The target is a helix-turn-helix transcriptional regulator from Spirosomataceae.

Target sequence: MTQLKLTRREQEVLRLIFKEMTTMQIAEELGIKVSTVETHRRNLFRKAGVRSSIGLVKEALRQGF

Starting antibody Fv, with heavy (HC) and light (LC) chains each numbered sequentially: VH: QVQLQQSGPRLVRPSQTLSLTCAISGDSVSSSEYWWNWIRQSPSRGLEWLGYTHLFNRWINDYAVSVKSRITVNPDTSRNQFTLQLNSVTPEDTALYYCARDGFSGYFDYWGQGTLVTVSS VL: QSALTQPASVSGSPGQSITISCTGTSSDIGSGNHVSWYQQHPDKAPKVLLYYVSKRASGVSSRFSGSKSGNTASLTISGLQAEDQADYHCSSLAGSDLLVFGGGTKLTVL

Backbone model:
């Protein structure tokens, strides 16, 4: 598993995923488009080697986030 | 009341390491709400973001591409401060250096007083 | 060589309104609402005026307003005053999630 290197926006998105927010809620919270949040989520999934938000949370916790 | 106080040498010779410190009062470098940044300003390039350190259960760093191979930003929780280390400096690194805090929306609300660093023989 | 393009200078007379532009791309200015404006007087650190495109920071006069359309953000100063003479900088998060600044605009009040 590759060590997660998070961009600034990915840090913000991941923190809100930990709070169990939906993509729409994250977009509203950050004041950005839903499609932009989806891009950040896809980048997070790719970097973590996972296919789901649950998998992302498990891998992020394993890496000390 | 948050205050950022800078310190460090103002003259550095080419090829050496530039080191600056930003001491924080009224807040904690360990606050997970904030990113702790270094920014420099020169007449030719204007304001240039260099990098940050940030605590999200572990310390996270990111750096501008232009300096990524030479820069380190480190927190010091015991002294409530953070540092800039820029290796292998050249005269092109001559600039007014600022530390700055930004929050969850990417704007810098508190800035240090600035340190003019000259890189010359 | 700034990531965001601002005019180098703008001038206006007391009482007039002026607008400073900040043009980027769909990856930064056009991607969301992370647009901020800073005022910088000589020998001072920058001070935030606006964030989220149009929201005024605490204590900032309502004479300062912001907007954006497409890839261009704008700062408007109405009722221009002598103390508004300063440098003005825009900033945004870029598509690579890096913080970027405009080249800055010197405002002269004549």
């Amino acid at each position: 598993m590759t060590q997660l290197k998070l961009t600034r926006r990915e840090q913000e998105v991941l923190r809100l995923i930990f709070k169990e927010m939906t993509t729409m809620q994250i977009a509203e919270e950050l004041g950005i488009k839903v499609s932009t949040v989806e891009t950040h989520r896809r980048n997070l999934f790719r970097k973590a080697g996972v296919r789901s938000s649950i998998g992302l949370v498990k891998e992020a916790l394993r890496q000390g986030f | 009341q948050v205050q950022l106080q800078q310190s460090g040498p103002r003259l550095v010779r080419p090829s050496q390491t530039l080191s600056l410190t930003c001491a924080i009062s009224g807040d904690s470098v360990s606050s997970s709400e904030y990113w702790w940044n270094w920014i420099r300003q020169s007449p030719s390039r204007g304001l240039e973001w260099l990098g940050y350190t940030h605590l999200f259960n572990r310390w996270i760093n990111d750096y501008a591409v232009s300096v990524k191979s030479r820069i380190t930003v480190n927190p010091d929780t015991s002294r409530n401060q953070f540092t800039l280390q820029l290796n292998s400096v050249t005269p092109e690194d001559t600039a007014l250096y600022y530390c700055a805090r930004d929050g969850f929306s990417g704007y810098f609300d508190y800035w240090g007083q600035g340190t003019l660093v000259t890189v010359s023989s | 060589q700034s990531a965001l393009t601002q005019p180098a200078s703008v001038s206006g007379s007391p009482g007039q309104s002026i607008t400073i532009s900040c043009t980027g791309t769909s990856s930064d200015i056009g991607s969301g609402n992370h647009v901020s404006w800073y005022q910088q007087h000589p020998d001072k650190a920058p001070k935030v005026l606006l964030y989220y495109v149009s929201k005024r920071a605490s204590g900032v006069s309502s004479r300062f307003s912001g907007s954006k359309s497409g890839n261009t953000a704008s700062l408007t100063i109405s009722g221009l005053q002598a103390e508004d003479q300063a440098d003005y900088h825009c900033s945004s998060l870029a598509g690579s999630d890096l913080l970027v600044f405009g080249g800055g605009t010197k405002l002269t009040v004549l």

All structures and outcomes described here were predicted by computation, and none was measured in an experiment.

## Variant 1

The first replacements were HC Ser32→Tyr/Phe56→Gln. The serine's backbone had hydrogen-bonded to target Arg15, and the phenylalanine had packed against target Gln11, Leu14, Arg15, Phe18 and Phe65. When introduced into the starting binder, the pair greatly improved predicted binding, making this the parent, the design on which further variants were built.

The binder shifted: the glutamine hydrogen-bonded to target Gln11 and the Leu6 backbone, and HC Glu33 gained a salt bridge to target Arg15. The tyrosine only grazed the target, so the new polar contacts may explain the gain.

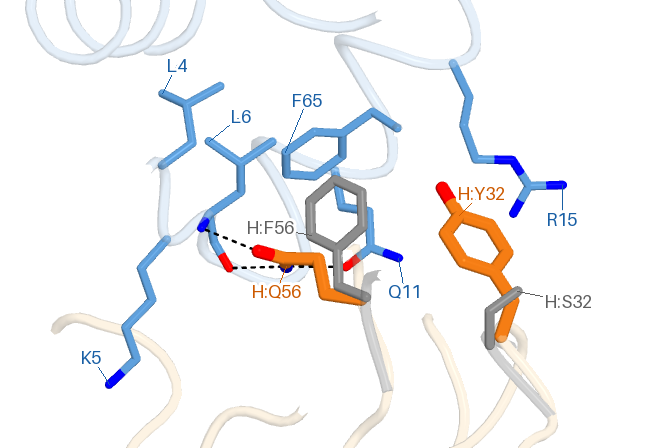
HC Ser32→Tyr/Phe56→Gln near target Leu6, Gln11, Arg15 and Phe65, with old side chains gray, new ones orange and target residues blue. Each close-up shows one of several predicted models, with close polar atoms joined by dashes; the text follows the consensus of the predictions, so the two can differ.

## Variant 2

HC Asn57→Ser/Asn61→Leu/Phe104→Leu came with LC Asn33→Thr. The asparagines had hydrogen-bonded to target Gln63, Lys5, and Arg9 and Leu30, respectively, while the phenylalanine lay against target Gln11, Glu12 and Arg15. Predicted binding came out far weaker than for the parent. No reliable pose emerged to show which replacement was responsible.

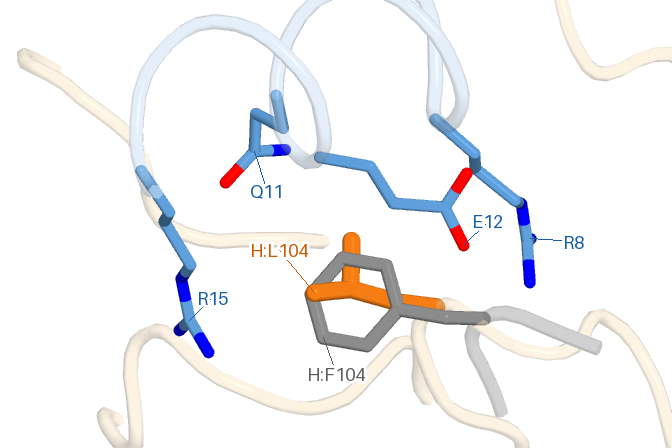
HC Phe104→Leu beside target Arg8, Gln11, Glu12 and Arg15.

## Variant 3

HC Tyr32→Ser/Asn57→Gly removed a barely engaged tyrosine and an asparagine that touched target Gln63 and Phe65. Placed in the parent, the pair shifted modelled binding sharply for the worse.

The serine hydrogen-bonded to target Arg15, and the glycine skimmed target Gly64 and Phe65. The binder also moved, and HC Ile60, Asn61 and Asp62 lost contacts with target Lys5, including a salt bridge, which plausibly outweighed the gains.

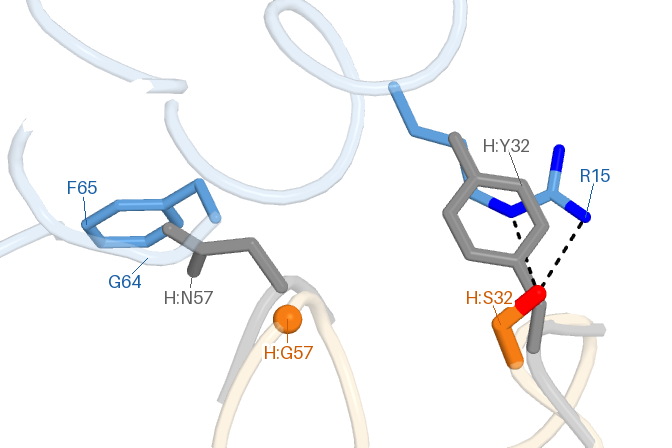
HC Tyr32→Ser/Asn57→Gly with target Arg15, Gly64 and Phe65.

## Variant 4

LC His34→Gln/Asp97→Thr replaced a histidine that brushed target Arg9 and an aspartate that touched target Thr7 and formed a salt bridge with Arg8. The pair severely impaired predicted binding. The pose was uncertain, but losing a negative charge beside an arginine is a possible cause.

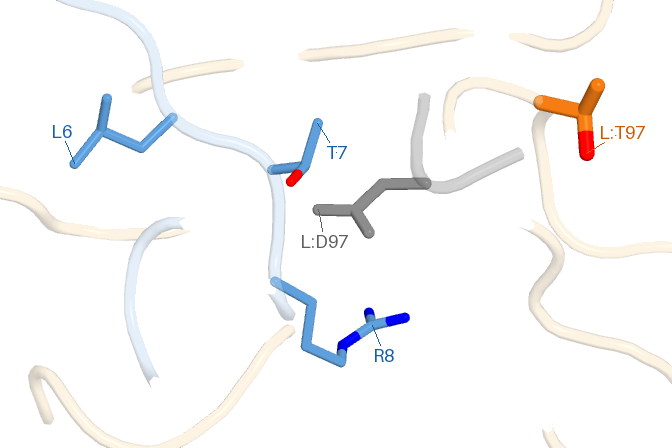
LC Asp97→Thr beside target Leu6, Thr7 and Arg8, overlaid on the parent's pose.

## Variant 5

Next came HC Tyr32→Phe/Glu33→Gly/His54→Tyr. The old tyrosine had made little contact, whereas the glutamate paired with target Arg15 and the histidine hydrogen-bonded to target Gln11. Computed binding came out far below the parent's. Losing those polar contacts may have mattered, though no dependable structure was obtained.

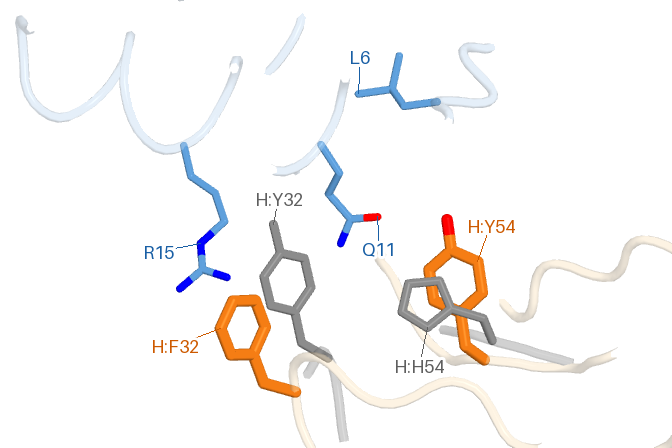
HC Tyr32→Phe/His54→Tyr near target Leu6, Gln11 and Arg15, overlaid on the parent's pose.

## Variant 6

HC Gln56→Phe/Ile60→Ser/Asp102→Ser replaced the glutamine bonded to target Leu6 and Gln11, an isoleucine resting on target Lys5, and an aspartate paired with target Arg8. The set shifted predicted binding very unfavorably. The complex could not be modelled with confidence, but serine's inability to keep the salt bridge may have contributed.

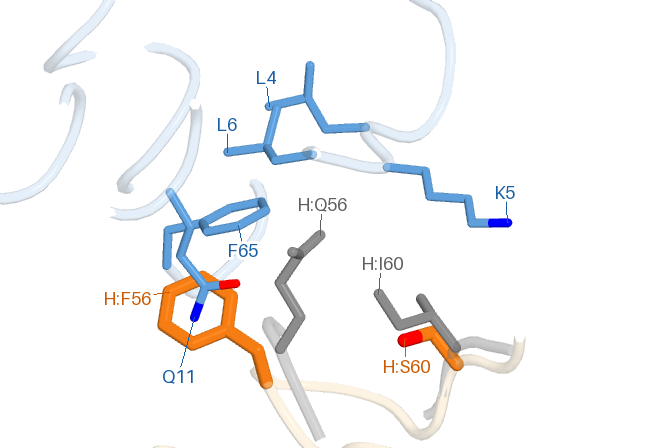
HC Gln56→Phe/Ile60→Ser near target Lys5, Leu6, Gln11 and Phe65, overlaid on the parent's pose.

## Variant 7

HC Gln56→Phe/Phe104→Glu was combined with LC His34→Val. On the target, the glutamine had touched Leu6, Gln11 and Phe65, the old phenylalanine Gln11, Glu12 and Arg15, and the histidine, faintly, Arg9. Together the replacements greatly impaired modelled binding. Without a trustworthy pose, repulsion between the new glutamate and target Glu12 remained only a guess.

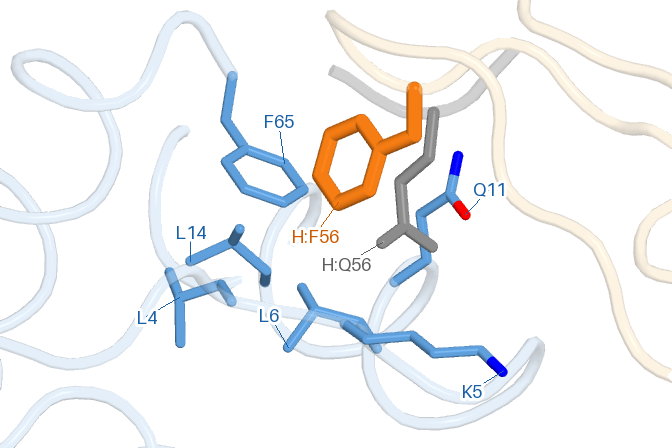
HC Gln56→Phe near target Leu6, Gln11, Leu14 and Phe65, overlaid on the parent's pose.

## Variant 8

HC Tyr32→Ser/Gln56→Phe/Asn57→Gly came with LC His34→Ala. The tyrosine and histidine had been marginal contacts, while the glutamine bonded to target Leu6 and Gln11 and the asparagine to the target Gln63 backbone. Predicted binding came out stronger than for the parent, and this variant took its place.

In a shifted pose, HC Phe56 settled among target Leu6, Gln11, Leu14, Arg15, Phe18 and Phe65, a largely hydrophobic patch suited to an aromatic ring. The serine's backbone bonded to target Arg15, while the glycine and alanine made only light contact. Variant 3 had shared that serine and glycine, so the difference lay in HC Phe56, LC Ala34 or both. Since the same phenylalanine had not rescued variants 6 and 7, its value probably depended on the rest of the interface.

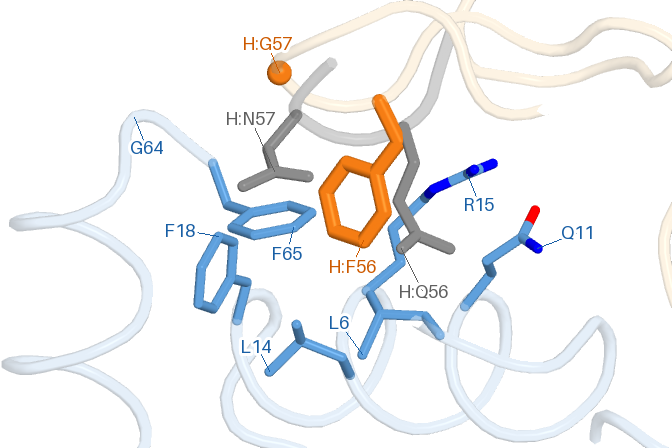
HC Gln56→Phe/Asn57→Gly with target Leu6, Leu14, Phe18, Gly64 and Phe65.

## Variant 9

HC Phe56→Val/Arg58→Ser replaced that ring and an arginine that lay against target Gln3 and Phe65 and bonded to the Gln63 backbone. In the new parent, the pair moved computed binding steeply downward. The valine reached only target Leu14 and Phe65, and the serine made no lasting contact, suggesting that both were too short.

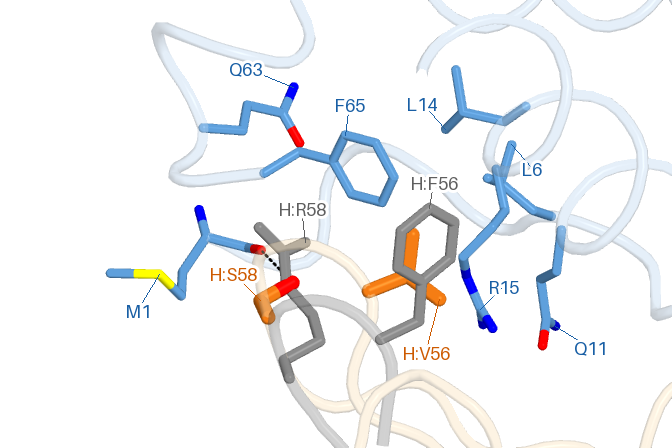
HC Phe56→Val/Arg58→Ser with target Leu6, Leu14, Gln63 and Phe65.

## Variant 10

In LC Ala34→Gln/Tyr52→Trp/Leu93→Glu, the alanine had skimmed target Arg9, Leu30 and Gly31, the tyrosine had lain on target Glu29 and Leu30, and the leucine on target Arg8 and Arg9. When introduced, the replacements improved predicted binding and were carried forward.

The glutamine packed against target Arg9 and Ile32 and hydrogen-bonded to the Leu30 and Gly31 backbone. The tryptophan covered target Glu29 through Gly31, also bonding to the Leu30 backbone, and the glutamate formed a salt bridge with target Arg9. Longer reach and complementary charge probably helped, although no replacement was tested alone. The same glutamine had been part of the poorly faring variant 4, in a different setting.

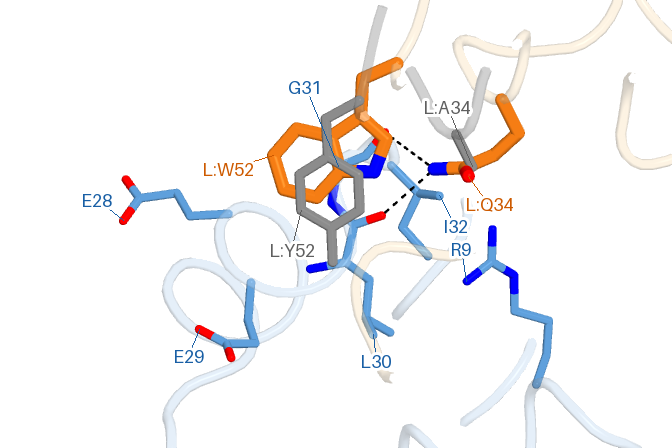
LC Ala34→Gln/Tyr52→Trp with target Arg9 and Glu28 through Ile32.

## Variant 11

HC Trp35→Ala/Phe104→Ile was joined by LC Gln34→Val, removing the newly bonded glutamine. The tryptophan had touched target Arg8, Gln11 and Glu12, and the phenylalanine target Glu12, Arg15, Leu16 and Leu30. Modelled binding came out much weaker than for the parent. No clear pose was found, but smaller aliphatic side chains would probably sacrifice both packing and hydrogen bonds.

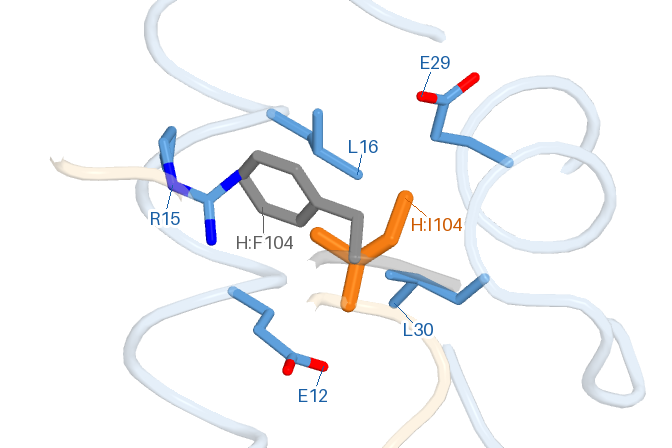
HC Phe104→Ile among target Glu12, Arg15, Leu16 and Leu30.

## Variant 12

HC Ser32→Met/Phe56→Tyr/Arg58→His came with LC Asp97→Glu. The serine had grazed target Arg15, the phenylalanine had filled the hydrophobic patch, and the arginine and aspartate had bonded to the backbones of target Gln63 and Arg8, respectively. The set shifted predicted binding strongly for the worse.

The methionine's backbone and the tyrosine both bonded to target Arg15, but the tyrosine no longer packed against target Phe18. The histidine and glutamate lost their predecessors' backbone bonds, suggesting that these contacts depended on exact side-chain geometry.

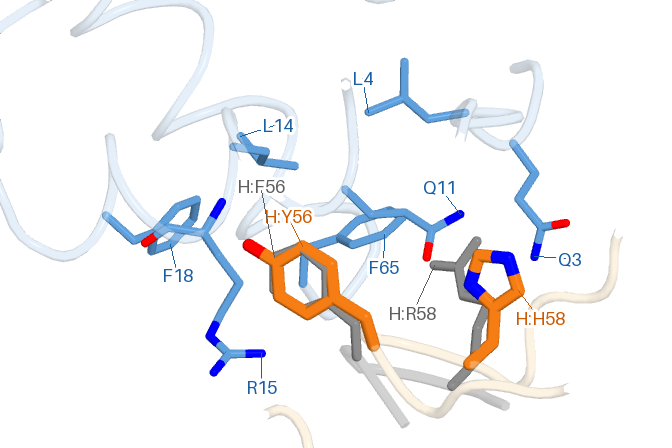
HC Phe56→Tyr/Arg58→His with target Gln3, Arg15, Phe18 and Phe65.

## Variant 13

HC Ser32→Val/Leu55→Lys accompanied LC Trp52→Pro. The serine had brushed target Arg15, the leucine's backbone had bonded to it, and the tryptophan had covered target Glu29 through Gly31. The replacements badly impaired computed binding.

The valine packed against target Arg15, but neither the lysine nor the proline held a contact, and LC Gln34 lost its bond to target Leu30. A loosened light-chain grip was probably part of the cost.

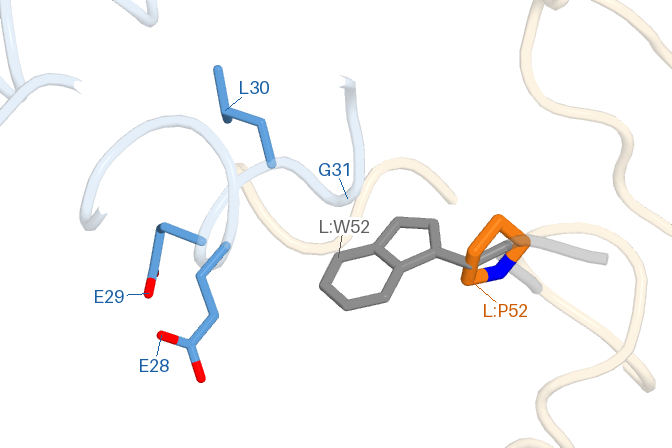
LC Trp52→Pro beside target Glu28 through Gly31.

## Variant 14

HC Tyr52→Trp/Phe56→Ile was paired with LC Asn33→Ser/Trp52→Pro. On the target, the tyrosine had contacted Arg8 and Gln11, the phenylalanine the hydrophobic patch, the asparagine Gly31 (lightly), and the old tryptophan Glu29 through Gly31. Predicted binding fell far short of the parent's. The pose was unresolved, though removing well-packed rings from both chains may explain the drop.

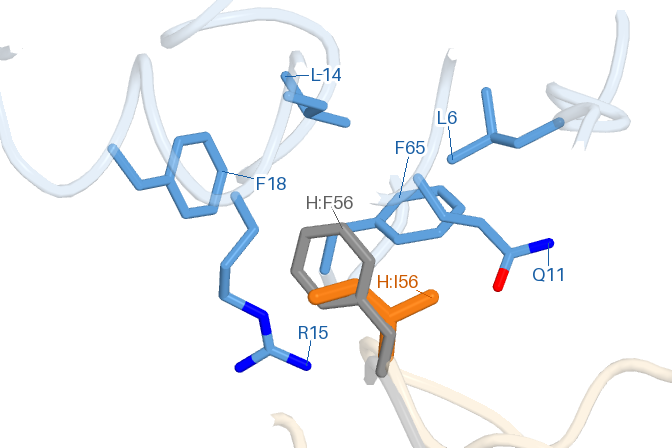
HC Phe56→Ile near target Leu6, Leu14, Phe18 and Phe65, overlaid on the parent's pose.

## Variant 15

HC Tyr52→Asn/Gly103→Trp and LC Asp97→Leu all altered neighbors of target Arg8, which the tyrosine had packed against and the others had hydrogen-bonded to. Placed in the parent, they shifted modelled binding very unfavorably. No reliable complex emerged, so crowding by a tryptophan in place of glycine was only one candidate cause.

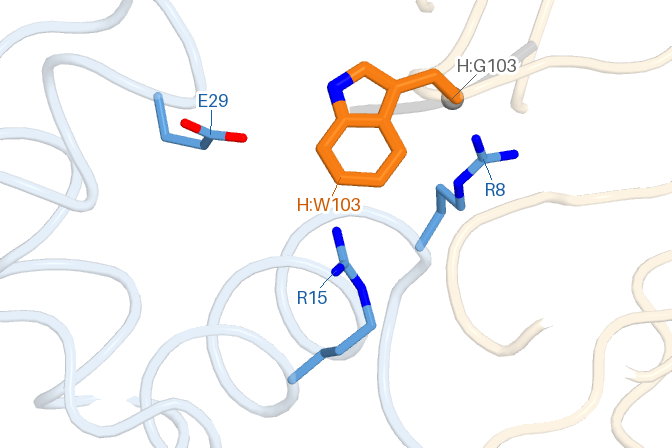
HC Gly103→Trp with target Arg8, Arg15 and Glu29.

## Variant 16

HC Ser32→Gln/Trp35→Glu replaced the serine near target Arg15 and a tryptophan that packed against target Arg8 and Glu12 and bonded to Gln11. The pair greatly impaired predicted binding. The pose was uncertain, but trading a broad ring for an acid near target Glu12 could have cost packing and added repulsion.

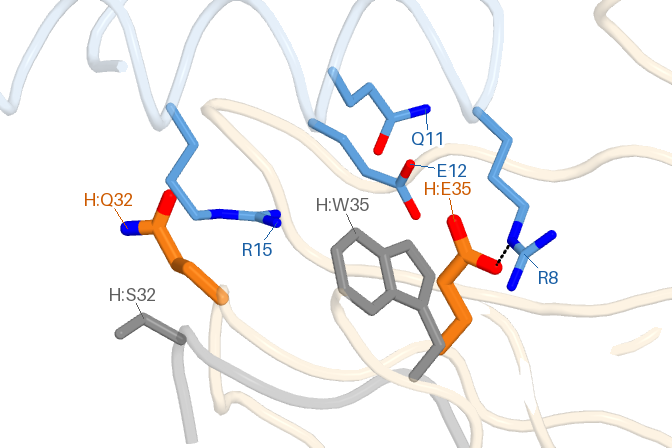
HC Ser32→Gln/Trp35→Glu with target Arg8, Gln11, Glu12 and Arg15.

## Variant 17

HC Tyr52→Asn/Phe56→Val removed the ring contacting target Arg8 and Gln11 and the ring in the hydrophobic patch. Computed binding came out far weaker than for the parent. There was no dependable structure, though valine's short reach in variant 9 suggested a similar loss here.

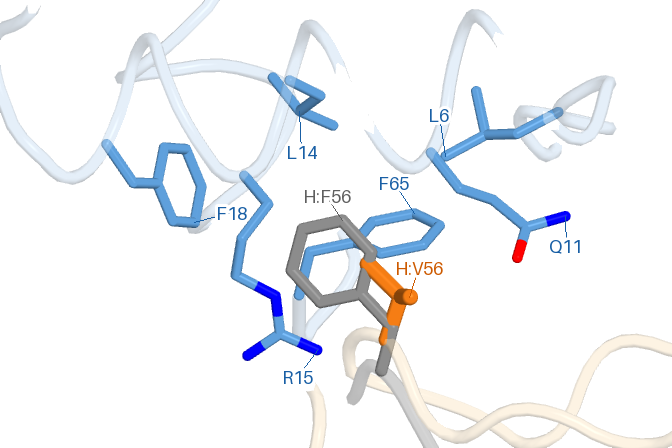
HC Phe56→Val near target Leu6, Leu14, Phe18 and Phe65, overlaid on the parent's pose.

## What the predictions favored

Variant 10 ranked highest, with predicted binding far better than that of the starting design. It differed from the start by HC Asn57→Gly and LC His34→Gln/Tyr52→Trp/Leu93→Glu.

Final sequence: VH: QVQLQQSGPRLVRPSQTLSLTCAISGDSVSSSEYWWNWIRQSPSRGLEWLGYTHLFGRWINDYAVSVKSRITVNPDTSRNQFTLQLNSVTPEDTALYYCARDGFSGYFDYWGQGTLVTVSS VL: QSALTQPASVSGSPGQSITISCTGTSSDIGSGNQVSWYQQHPDKAPKVLLYWVSKRASGVSSRFSGSKSGNTASLTISGLQAEDQADYHCSSEAGSDLLVFGGGTKLTVL

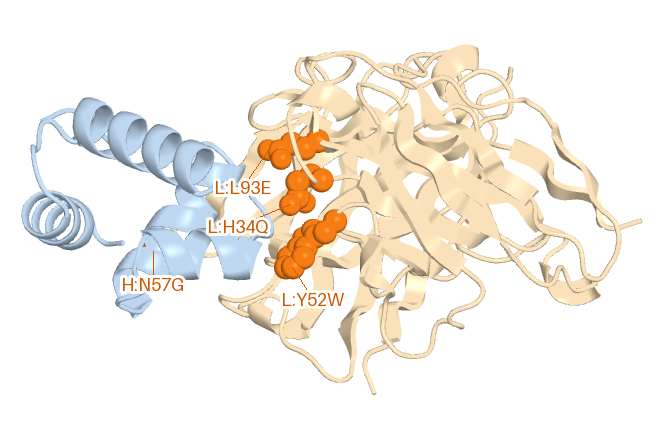
The final complex, with the target pale blue, the binder pale orange and side chains that differ from the start as orange spheres.

The predictions favored aromatic side chains along the target helix bearing Arg8 through Phe18. HC Phe56 filled the patch around target Leu14, Phe18 and Phe65, although glutamine had served there in another pose. HC Trp35 and Tyr52 packed against target Arg8 and hydrogen-bonded to Gln11, while HC Phe104 reached target Leu16 and Leu30.

Around these rings, the favored design set acids against the target's arginines, with HC Asp102 at Arg8 and LC Glu93 at Arg9. It also hydrogen-bonded to the target's backbone through HC Arg58 and LC Gln34, Trp52 and Asp97.

Because replacements always came in groups, each position's share remained an inference. With that caution, the predictions argued against shrinking the interface aromatics, placing acids near target Glu12, removing the acids around target Arg8, adding bulk at HC Gly103, or putting proline at LC position 52.